# Fitting a nanobody to a mixed acidic and hydrophobic site on HapK

This site on HapK, a REDY-like protein from Phyllobacteriaceae, posed an awkward chemical problem. Carboxylates, which are costly to bury without hydrogen-bond partners, sat right beside greasy side chains, and a nanobody had to accommodate both. All structures and binding outcomes here were computed from models of the complex, and none was measured.

Target: MSPTRTEATMRRMLVFFSLKPETDPKAYEEWARTVDIPEVNAFDSVASFTVHRCASTVGDKPSPHDYVEILDVSDPQAFDEDLVSDTMKALARDFAQYAEPPAFVWTEPL

Starting nanobody: QVQLVETGGGLVQPGGSLRLSCTASGFTFSSNPMTWYRQAPGKQRELVAVISSSGGTTNYTDSVRGRFTISRDNTKNMVYLQMNSLKPEDTAVYYCNVLLDNSWGQGTQVTVSS

Structure prediction before any mutation:
């Protein structure tokens, strides 16, 4: 009989986004370092949350996005509840002032 | 193809009540938190309410807390918004959506006017 706890419980989300034209990247990055990253990592359902600036592409072409977030969720059911929390609501509201709507992509390992 | 169809809007007097419904298809409804948003003329779309996948947890924007209730029926793939004590400032087009998604349907117009 199937699915293991590992297969059913650990999930990785990638979040791709770019800043609004009027956003100062330094202001966004300071908020991300001091608010977004610590607060998202404080959820018990979150194993790891990191935010990465897309520095360059192979071949020196523009990156299609300015940033990618890597979110590892250890308890997807609890994470659903955390997404509804006051903390996440406030983070999402603040994020939306910095950035264009992101693309949220759940992934599966091969 | 995700499809979300909002219904139940209409014209209502201040202090009245209205219940909005959202029929969902094309995705695993019971695995996704759901939202209601609204957009008033000349304003940006704003979050109104959100409900977890199970329906066990809800959250609201402050201006509707205590007056509006979001609920869901996972057996019928439906999301609802019960709106009580309606005020003229609640006048807007109301949209349901999957939490974190940024694709929008037609919405349903709610007009609160004396």
């Amino acid at each position: 009989m199937s699915p293991t706890r590992t297969e059913a419980t650990m999930r990785r989300m990638l979040v791709f986004f770019s800043l609004k034209p009027e956003t100062d990247p330094k202001a966004y990055e300071e908020w991300a370092r001091t608010v977004d990253i610590p607060e998202v990592n404080a959820f018990d359902s979150v194993a790891s949350f990191t935010v990465h600036r897309c520095a360059s592409t192979v071949g020196d072409k523009p990156s299609p996005h300015d940033y990618v977030e890597i979110l590892d969720v250890s308890d997807p059911q609890a994470f659903d509840e955390d997404l509804v929390s006051d903390t996440m609501k406030a983070l999402a509201r603040d994020f939306a002032q910095y950035a264009e709507p992101p693309a949220f992509v759940w992934t599966e390992p091969l | 193809q995700v499809q979300l169809v909002e219904t139940g809007g209409g014209l209502v007097q201040p202090g009245g009540s209205l219940r909005l419904s959202c029929t969902a298809s094309g995705f695993t409804f019971s695995s996704n938190p759901m939202t209601w948003y609204r957009q008033a003329p000349g304003k940006q779309r704003e979050l109104v309410a959100v409900i977890s996948s199970s329906g066990g947890t809800t959250n609201y924007t402050d201006s509707v807390r205590g007056r509006f209730t979001i609920s869901r029926d996972n057996t019928k793939n439906m999301v609802y918004l019960q709106m009580n004590s309606l005020k003229p400032e609640d006048t807007a087009v109301y949209y349901c959506n999957v939490l974190l998604d940024n694709s929008w349907g037609q919405g349903t117009q709610v007009t609160v006017s004396s």

Numbering is sequential along each chain, with no antibody scheme applied. Mutations always refer to the binder.

At the start, the binder's CDR2 lay along a helical stretch of the target containing D80, E81, V84 and D86. Its CDR1 touched target D80, its framework met target K89, and its CDR3 reached target L83, the strand residues M13 and F104, and the loop residue P101.

## CDR2 and its neighbors along the helix

What S52T+T57V did in round 1, basically, was boost predicted binding. Both CDR2 residues had hydrogen-bonded to target E81, and both gave up that bond. T52 instead packed against target D80, E81 and V84, while V57 kept the old contact with V84 and also leaned on E81. Snug packing may have been worth more than bonds to a carboxylate that water could satisfy, though neither mutation could be credited separately. The pair became the running best.

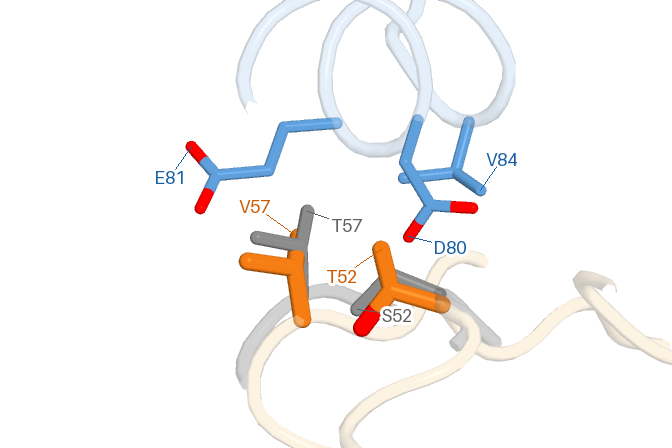
S52T+T57V beside target D80, E81 and V84, with old side chains gray, new ones orange and target residues blue. In every panel, a dashed line is a polar contact in that particular model; the text goes by what most predictions agree on, which may be fewer bonds.

Scoring P33L+V57T+L100A in round 2 suggested much poorer binding to the target. In the running best, P33 in CDR1 had rested on target D80, V57 on E81 and V84, and L100 in CDR3 on M13, L83 and F104. The variant could not be placed reliably, so its contacts were unknown. Alanine would cover far less of that hydrophobic patch than leucine, but any of the three mutations could have contributed.

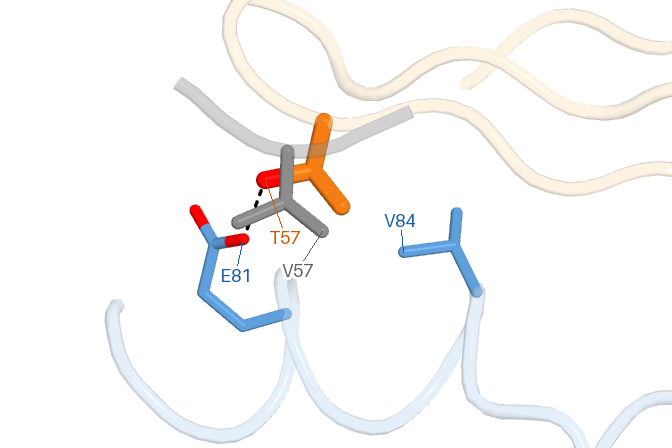
V57T with target E81 and V84.

In round 3, the binder with P33I+N59R was expected to bind far less avidly than the running best. N59 in CDR2 had hydrogen-bonded to target D86 and to the backbone of V84, and P33 had touched D80. No trustworthy pose emerged. Arginine might look attractive near an aspartate, but it was probably too long to reproduce the amide's bonds, and target K89 was close by. The isoleucine's share was unresolved.

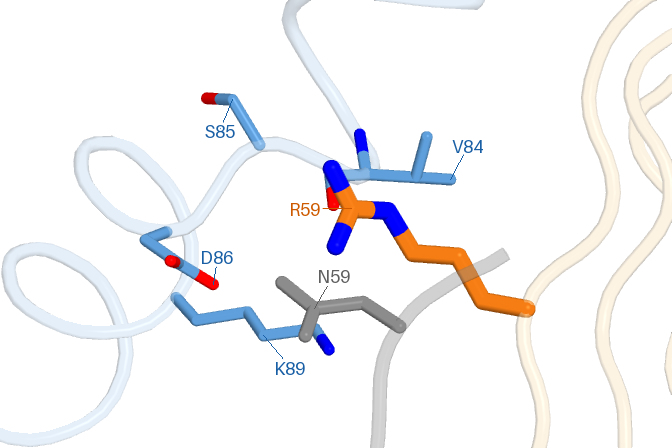
N59R among target V84, S85, D86 and K89.

When T52N was introduced into the running best in round 4, modelled binding improved. Threonine had packed against target D80, E81 and V84, whereas asparagine concentrated on D80, both packing against it and hydrogen-bonding to it. The amide apparently had the reach and donor geometry that this carboxylate needed. Binder P33 lost its packing on D80, but the trade was favorable and N52 was carried forward.

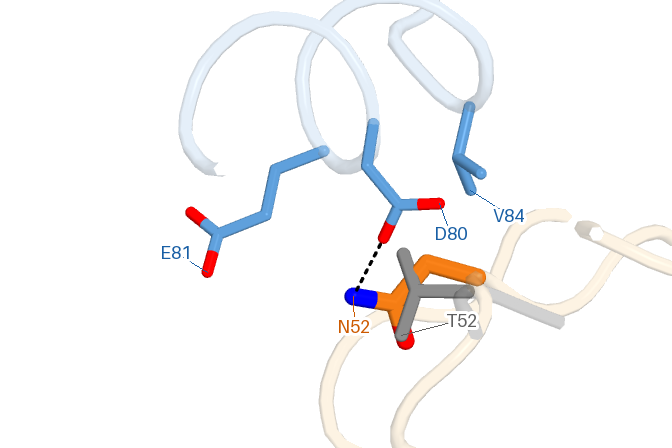
T52N near target D80, E81 and V84.

## The CDR2 turn at target D80

With S53G present in round 5, the binder's hold was predicted to loosen sharply. S53 had bonded to target D80 through both its backbone and its hydroxyl. Glycine removed the hydroxyl and would also have made the turn more flexible, and the model no longer settled on a dependable binding mode. This lone mutation pointed to the serine side chain as an anchor.

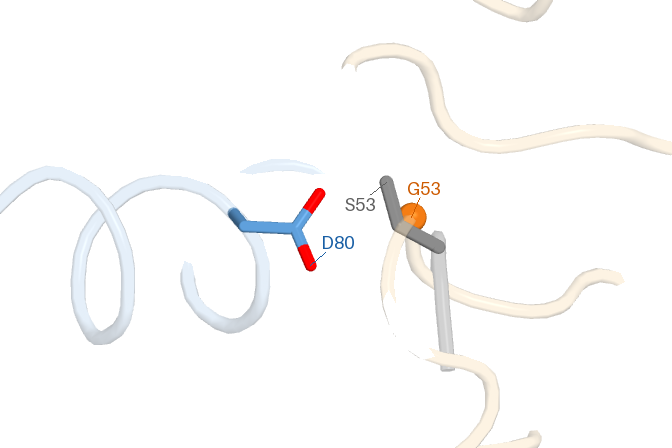
S53G next to target D80.

Predicted binding after S53K in round 6: greatly reduced. Lysine offered a charge complementary to target D80, yet the complex became too uncertain to read contacts from. A long, mobile amine was presumably a poor substitute for a short hydroxyl working alongside the backbone. S53 stayed.

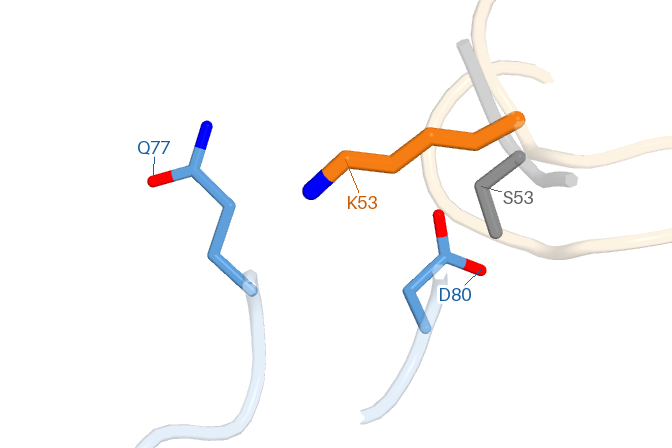
S53K with target Q77 and D80.

## CDR1, CDR3 and the hydrophobic patch

What P33V+L100F did in round 7 was leave predicted binding about where it was. P33 had only grazed target D80 and L83, while V33 packed against L83. F100 kept the leucine's contacts with target L83 and F104 and added M13. The contacts did not explain why this extra packing brought no clear gain, and the running best was unchanged.

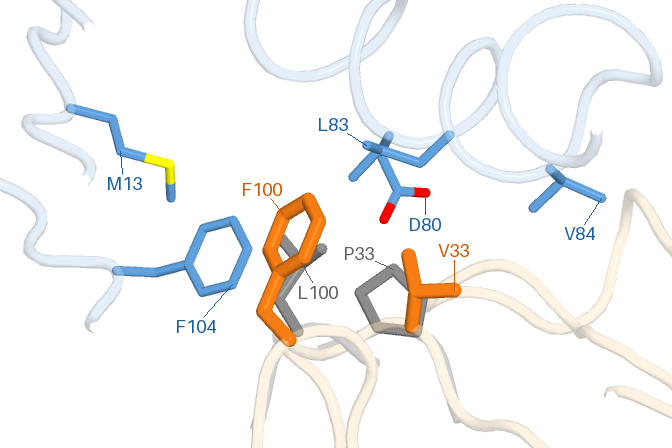
L100F and P33V with target M13, D80, L83, V84 and F104.

Scoring V57T+L100A+N102D in round 8 pointed to much weaker binding, with no credible pose. The mutations put a hydroxyl where V57 had met target E81 and V84, shortened the side chain covering L83 and F104, and added a charge where CDR3's N102 had brushed P101. Round 2 had shared V57T and L100A, which cast suspicion on that pair without separating them.

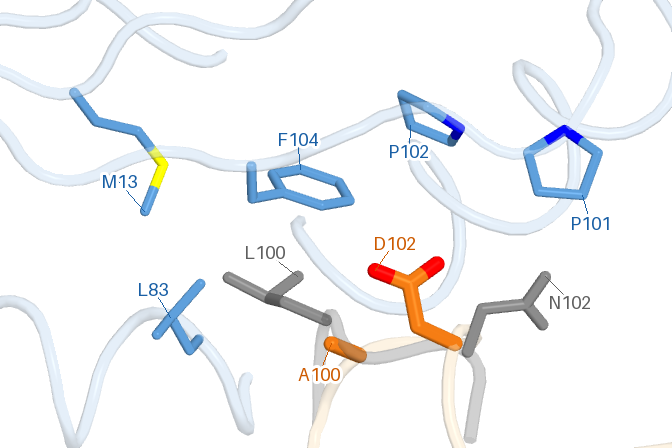
L100A and N102D laid onto the earlier design's pose, with target M13, L83, P101, P102 and F104.

The binder with P33V+L99V+L100F, in round 9, was expected to bind more avidly than the running best. V33 packed against target D80 and L83, which proline had hardly reached, and F100 extended the leucine's coverage of L83 and F104 to M13 and F79. Meanwhile, position 99 in CDR3 lost its contact with L83 and made no lasting replacement.

Only L99V distinguished this variant from round 7, so shortening that side chain helped in this background. It plausibly left room for the phenyl ring to settle toward target F79. All three mutations were carried forward.

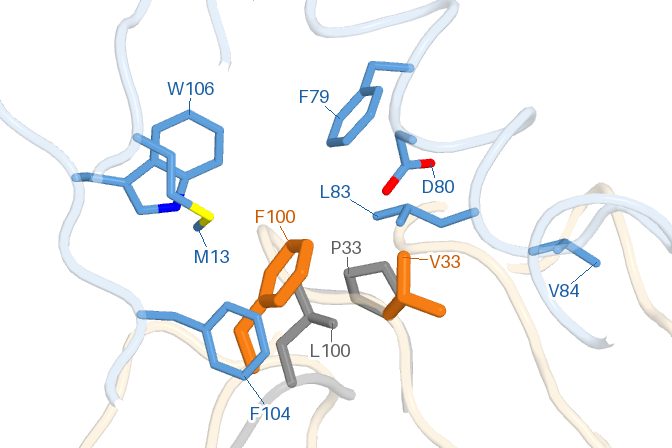
L100F and P33V with target M13, F79, D80, L83, V84, F104 and W106.

When N52S+F100H went into the running best in round 10, computed binding declined steeply. S52 lost the asparagine's hydrogen bond and only skimmed target D80 and V84. H100 still met target M13, L83 and F104 but missed F79, and its polar ring was probably less suited to that greasy surface. Both regions lost contacts, so the blame could not be assigned to one.

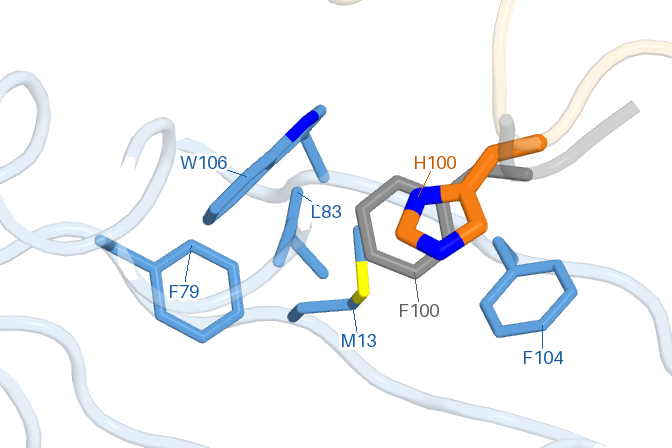
F100H against target M13, F79, L83, F104 and W106.

With V33G+S53N+F100L in round 11, the modelled hold loosened drastically, and no pose was convincing. Glycine removed the side chain that had touched target D80 and L83, asparagine replaced the serine bonded to D80, and leucine offered the hydrophobic patch less surface. Asparagine had suited position 52, but this combination gave no sign that it also suited 53.

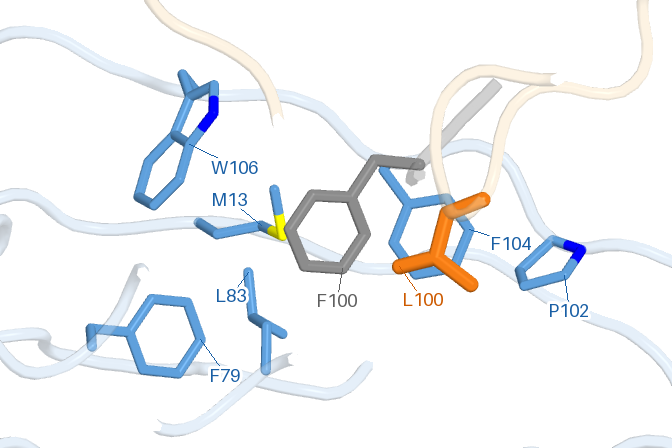
F100L laid onto the earlier design's pose, with target M13, F79, L83, P102, F104 and W106.

Predicted binding after S30E+V33P+F100L in round 12: reduced. Position 30 in CDR1 made no persistent target contact as either residue. P33 kept target L83 but lost D80, L100 kept M13, L83 and F104 but lost F79, and binder N59 stopped packing against V84 and K89. The result fitted the idea that V99 helped by accommodating V33 and F100, although the added glutamate clouded the comparison.

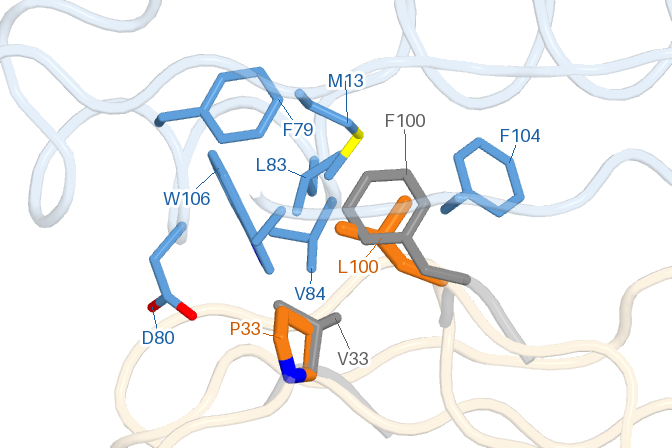
F100L and V33P with target M13, F79, D80, L83, V84, F104 and W106.

## Polar contacts on the helix and the proline loop

What V33A+S53L+N102L did in round 13 was cut predicted binding severely, leaving the binder's placement uncertain. In the running best, N102 packed against target P101 and hydrogen-bonded to the backbone of P102. Leucine could supply neither that side-chain bond nor the one from S53 to target D80, and alanine offered D80 and L83 less than valine had. These likely costs could not be disentangled.

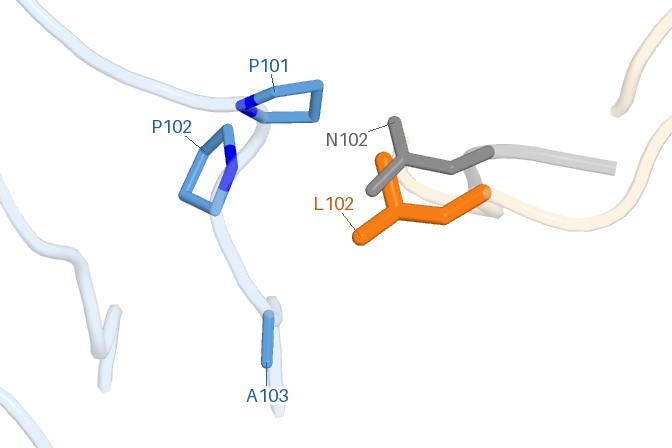
N102L beside target P101, P102 and A103.

Scoring I51L+N52D+S53D in round 14 suggested far poorer binding and gave no reliable complex. I51 in CDR2 had made only glancing contact with target V84, but N52 and S53 had both bonded to D80. Replacing their donor groups with carboxylates, beside target D80 and E81, made charge repulsion a likely explanation.

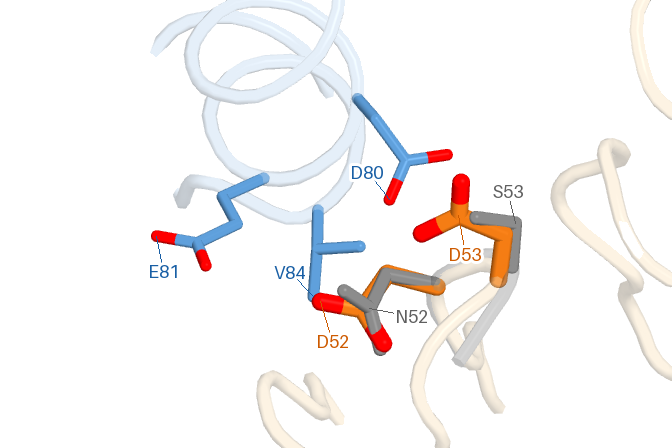
N52D and S53D laid onto the earlier design's pose, near target D80, E81 and V84.

In round 15, the binder with S53H+F100L+N102D was expected to bind much less avidly than the running best, and its pose was unresolved. Histidine put a bulky ring where serine had met target D80, and leucine replaced the ring that had reached F79. Aspartate preserved asparagine's shape but lacked its donor, which probably mattered at the backbone of target P102.

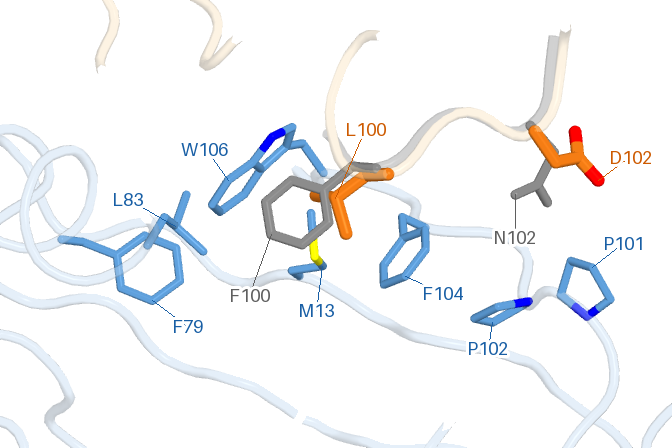
F100L and N102D laid onto the earlier design's pose, with target M13, F79, L83, P101, P102, F104 and W106.

When N59F+F100L+N102L was introduced in round 16, predicted binding fell heavily, with no dependable pose to inspect. N59 had bonded to target D86 and the V84 backbone while packing against V84 and K89. Phenylalanine could not make those bonds, nor could L102 replace the amide at target P102. Stranded polar groups were a plausible cost, on top of the smaller side chain at position 100.

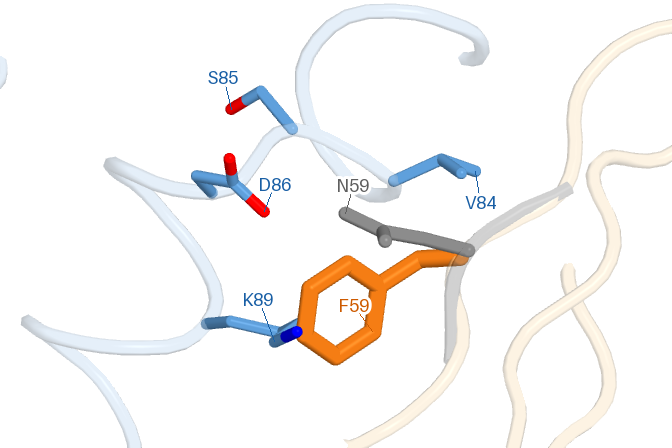
N59F laid onto the earlier design's pose, among target V84, S85, D86 and K89.

With S53M present in round 17, the computed hold loosened. Methionine kept the backbone bond to target D80 but exchanged the hydroxyl's bond for packing, and binder N59 lost its contact with target K89. The loss was milder than with glycine or lysine, although those had been tried on an earlier running best. Packing on D80 apparently did not make up for the hydroxyl.

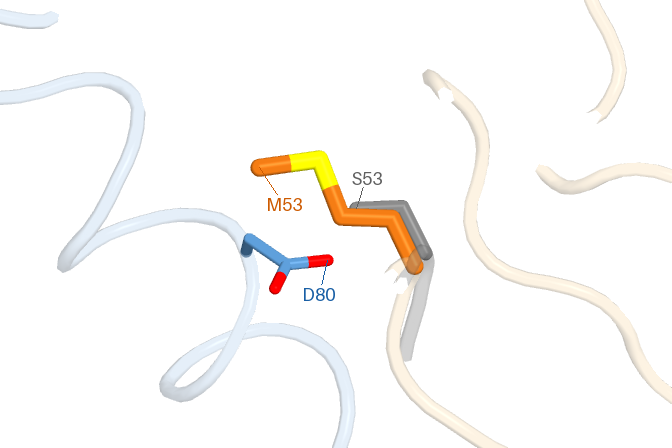
S53M against target D80.

Predicted binding after S53R+F100V in round 18: greatly reduced, with no well-defined pose. Arginine replaced the serine bonded to target D80, and valine was probably too short to span M13, F79, L83 and F104 as the ring had. As with lysine, offering D80 a positive charge brought no evident benefit, though here the second mutation confounded the result.

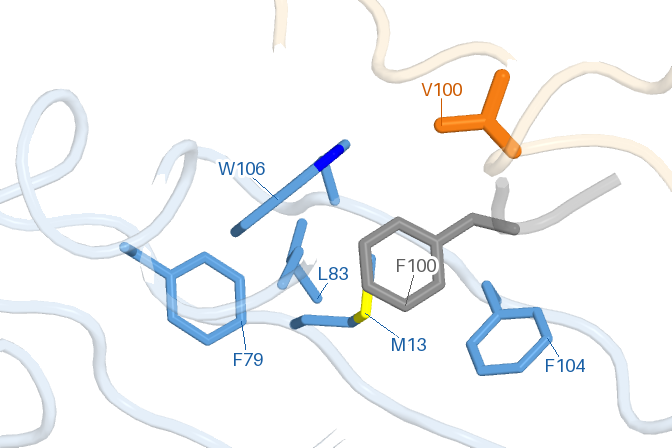
F100V laid onto the earlier design's pose, with target M13, F79, L83, F104 and W106.

## The whole interface

The best design overall came from round 9 and differed from the start by P33V+S52N+T57V+L99V+L100F. It was predicted to bind far better than the starting nanobody, with a confidently modelled interface.

Final nanobody: QVQLVETGGGLVQPGGSLRLSCTASGFTFSSNVMTWYRQAPGKQRELVAVINSSGGVTNYTDSVRGRFTISRDNTKNMVYLQMNSLKPEDTAVYYCNVVFDNSWGQGTQVTVSS

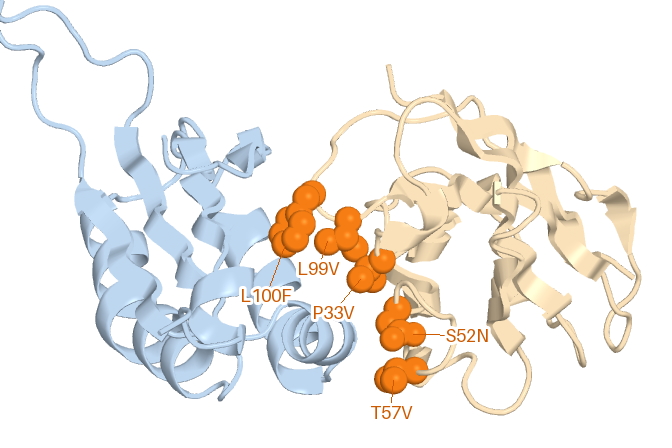
The final complex, with the target pale blue, the binder pale orange and side chains that differ from the start as orange spheres.

The predictions favored compact, neutral hydrogen-bond donors at target D80, namely binder N52 and S53. They also favored keeping N59 against target D86 and the V84 backbone, and N102 against the P102 backbone, although those two positions were only changed in combinations.

For packing, they favored valines at binder position 33, facing target D80 and L83, and at 57, facing E81 and V84. Phenylalanine at 100 covered target M13, F79, L83 and F104, and paid off when accompanied by the smaller V99. The untested contacts of binder V50 with target V84, and of L47 and Y60 with K89, completed the interface, with binder R65 remaining near the like-charged K89.

On these predictions, the things to avoid were any of the tested replacements for S53, acidic side chains facing target D80, bulky or nonpolar substitutes for the bonded asparagines, and small or polar residues on the hydrophobic patch.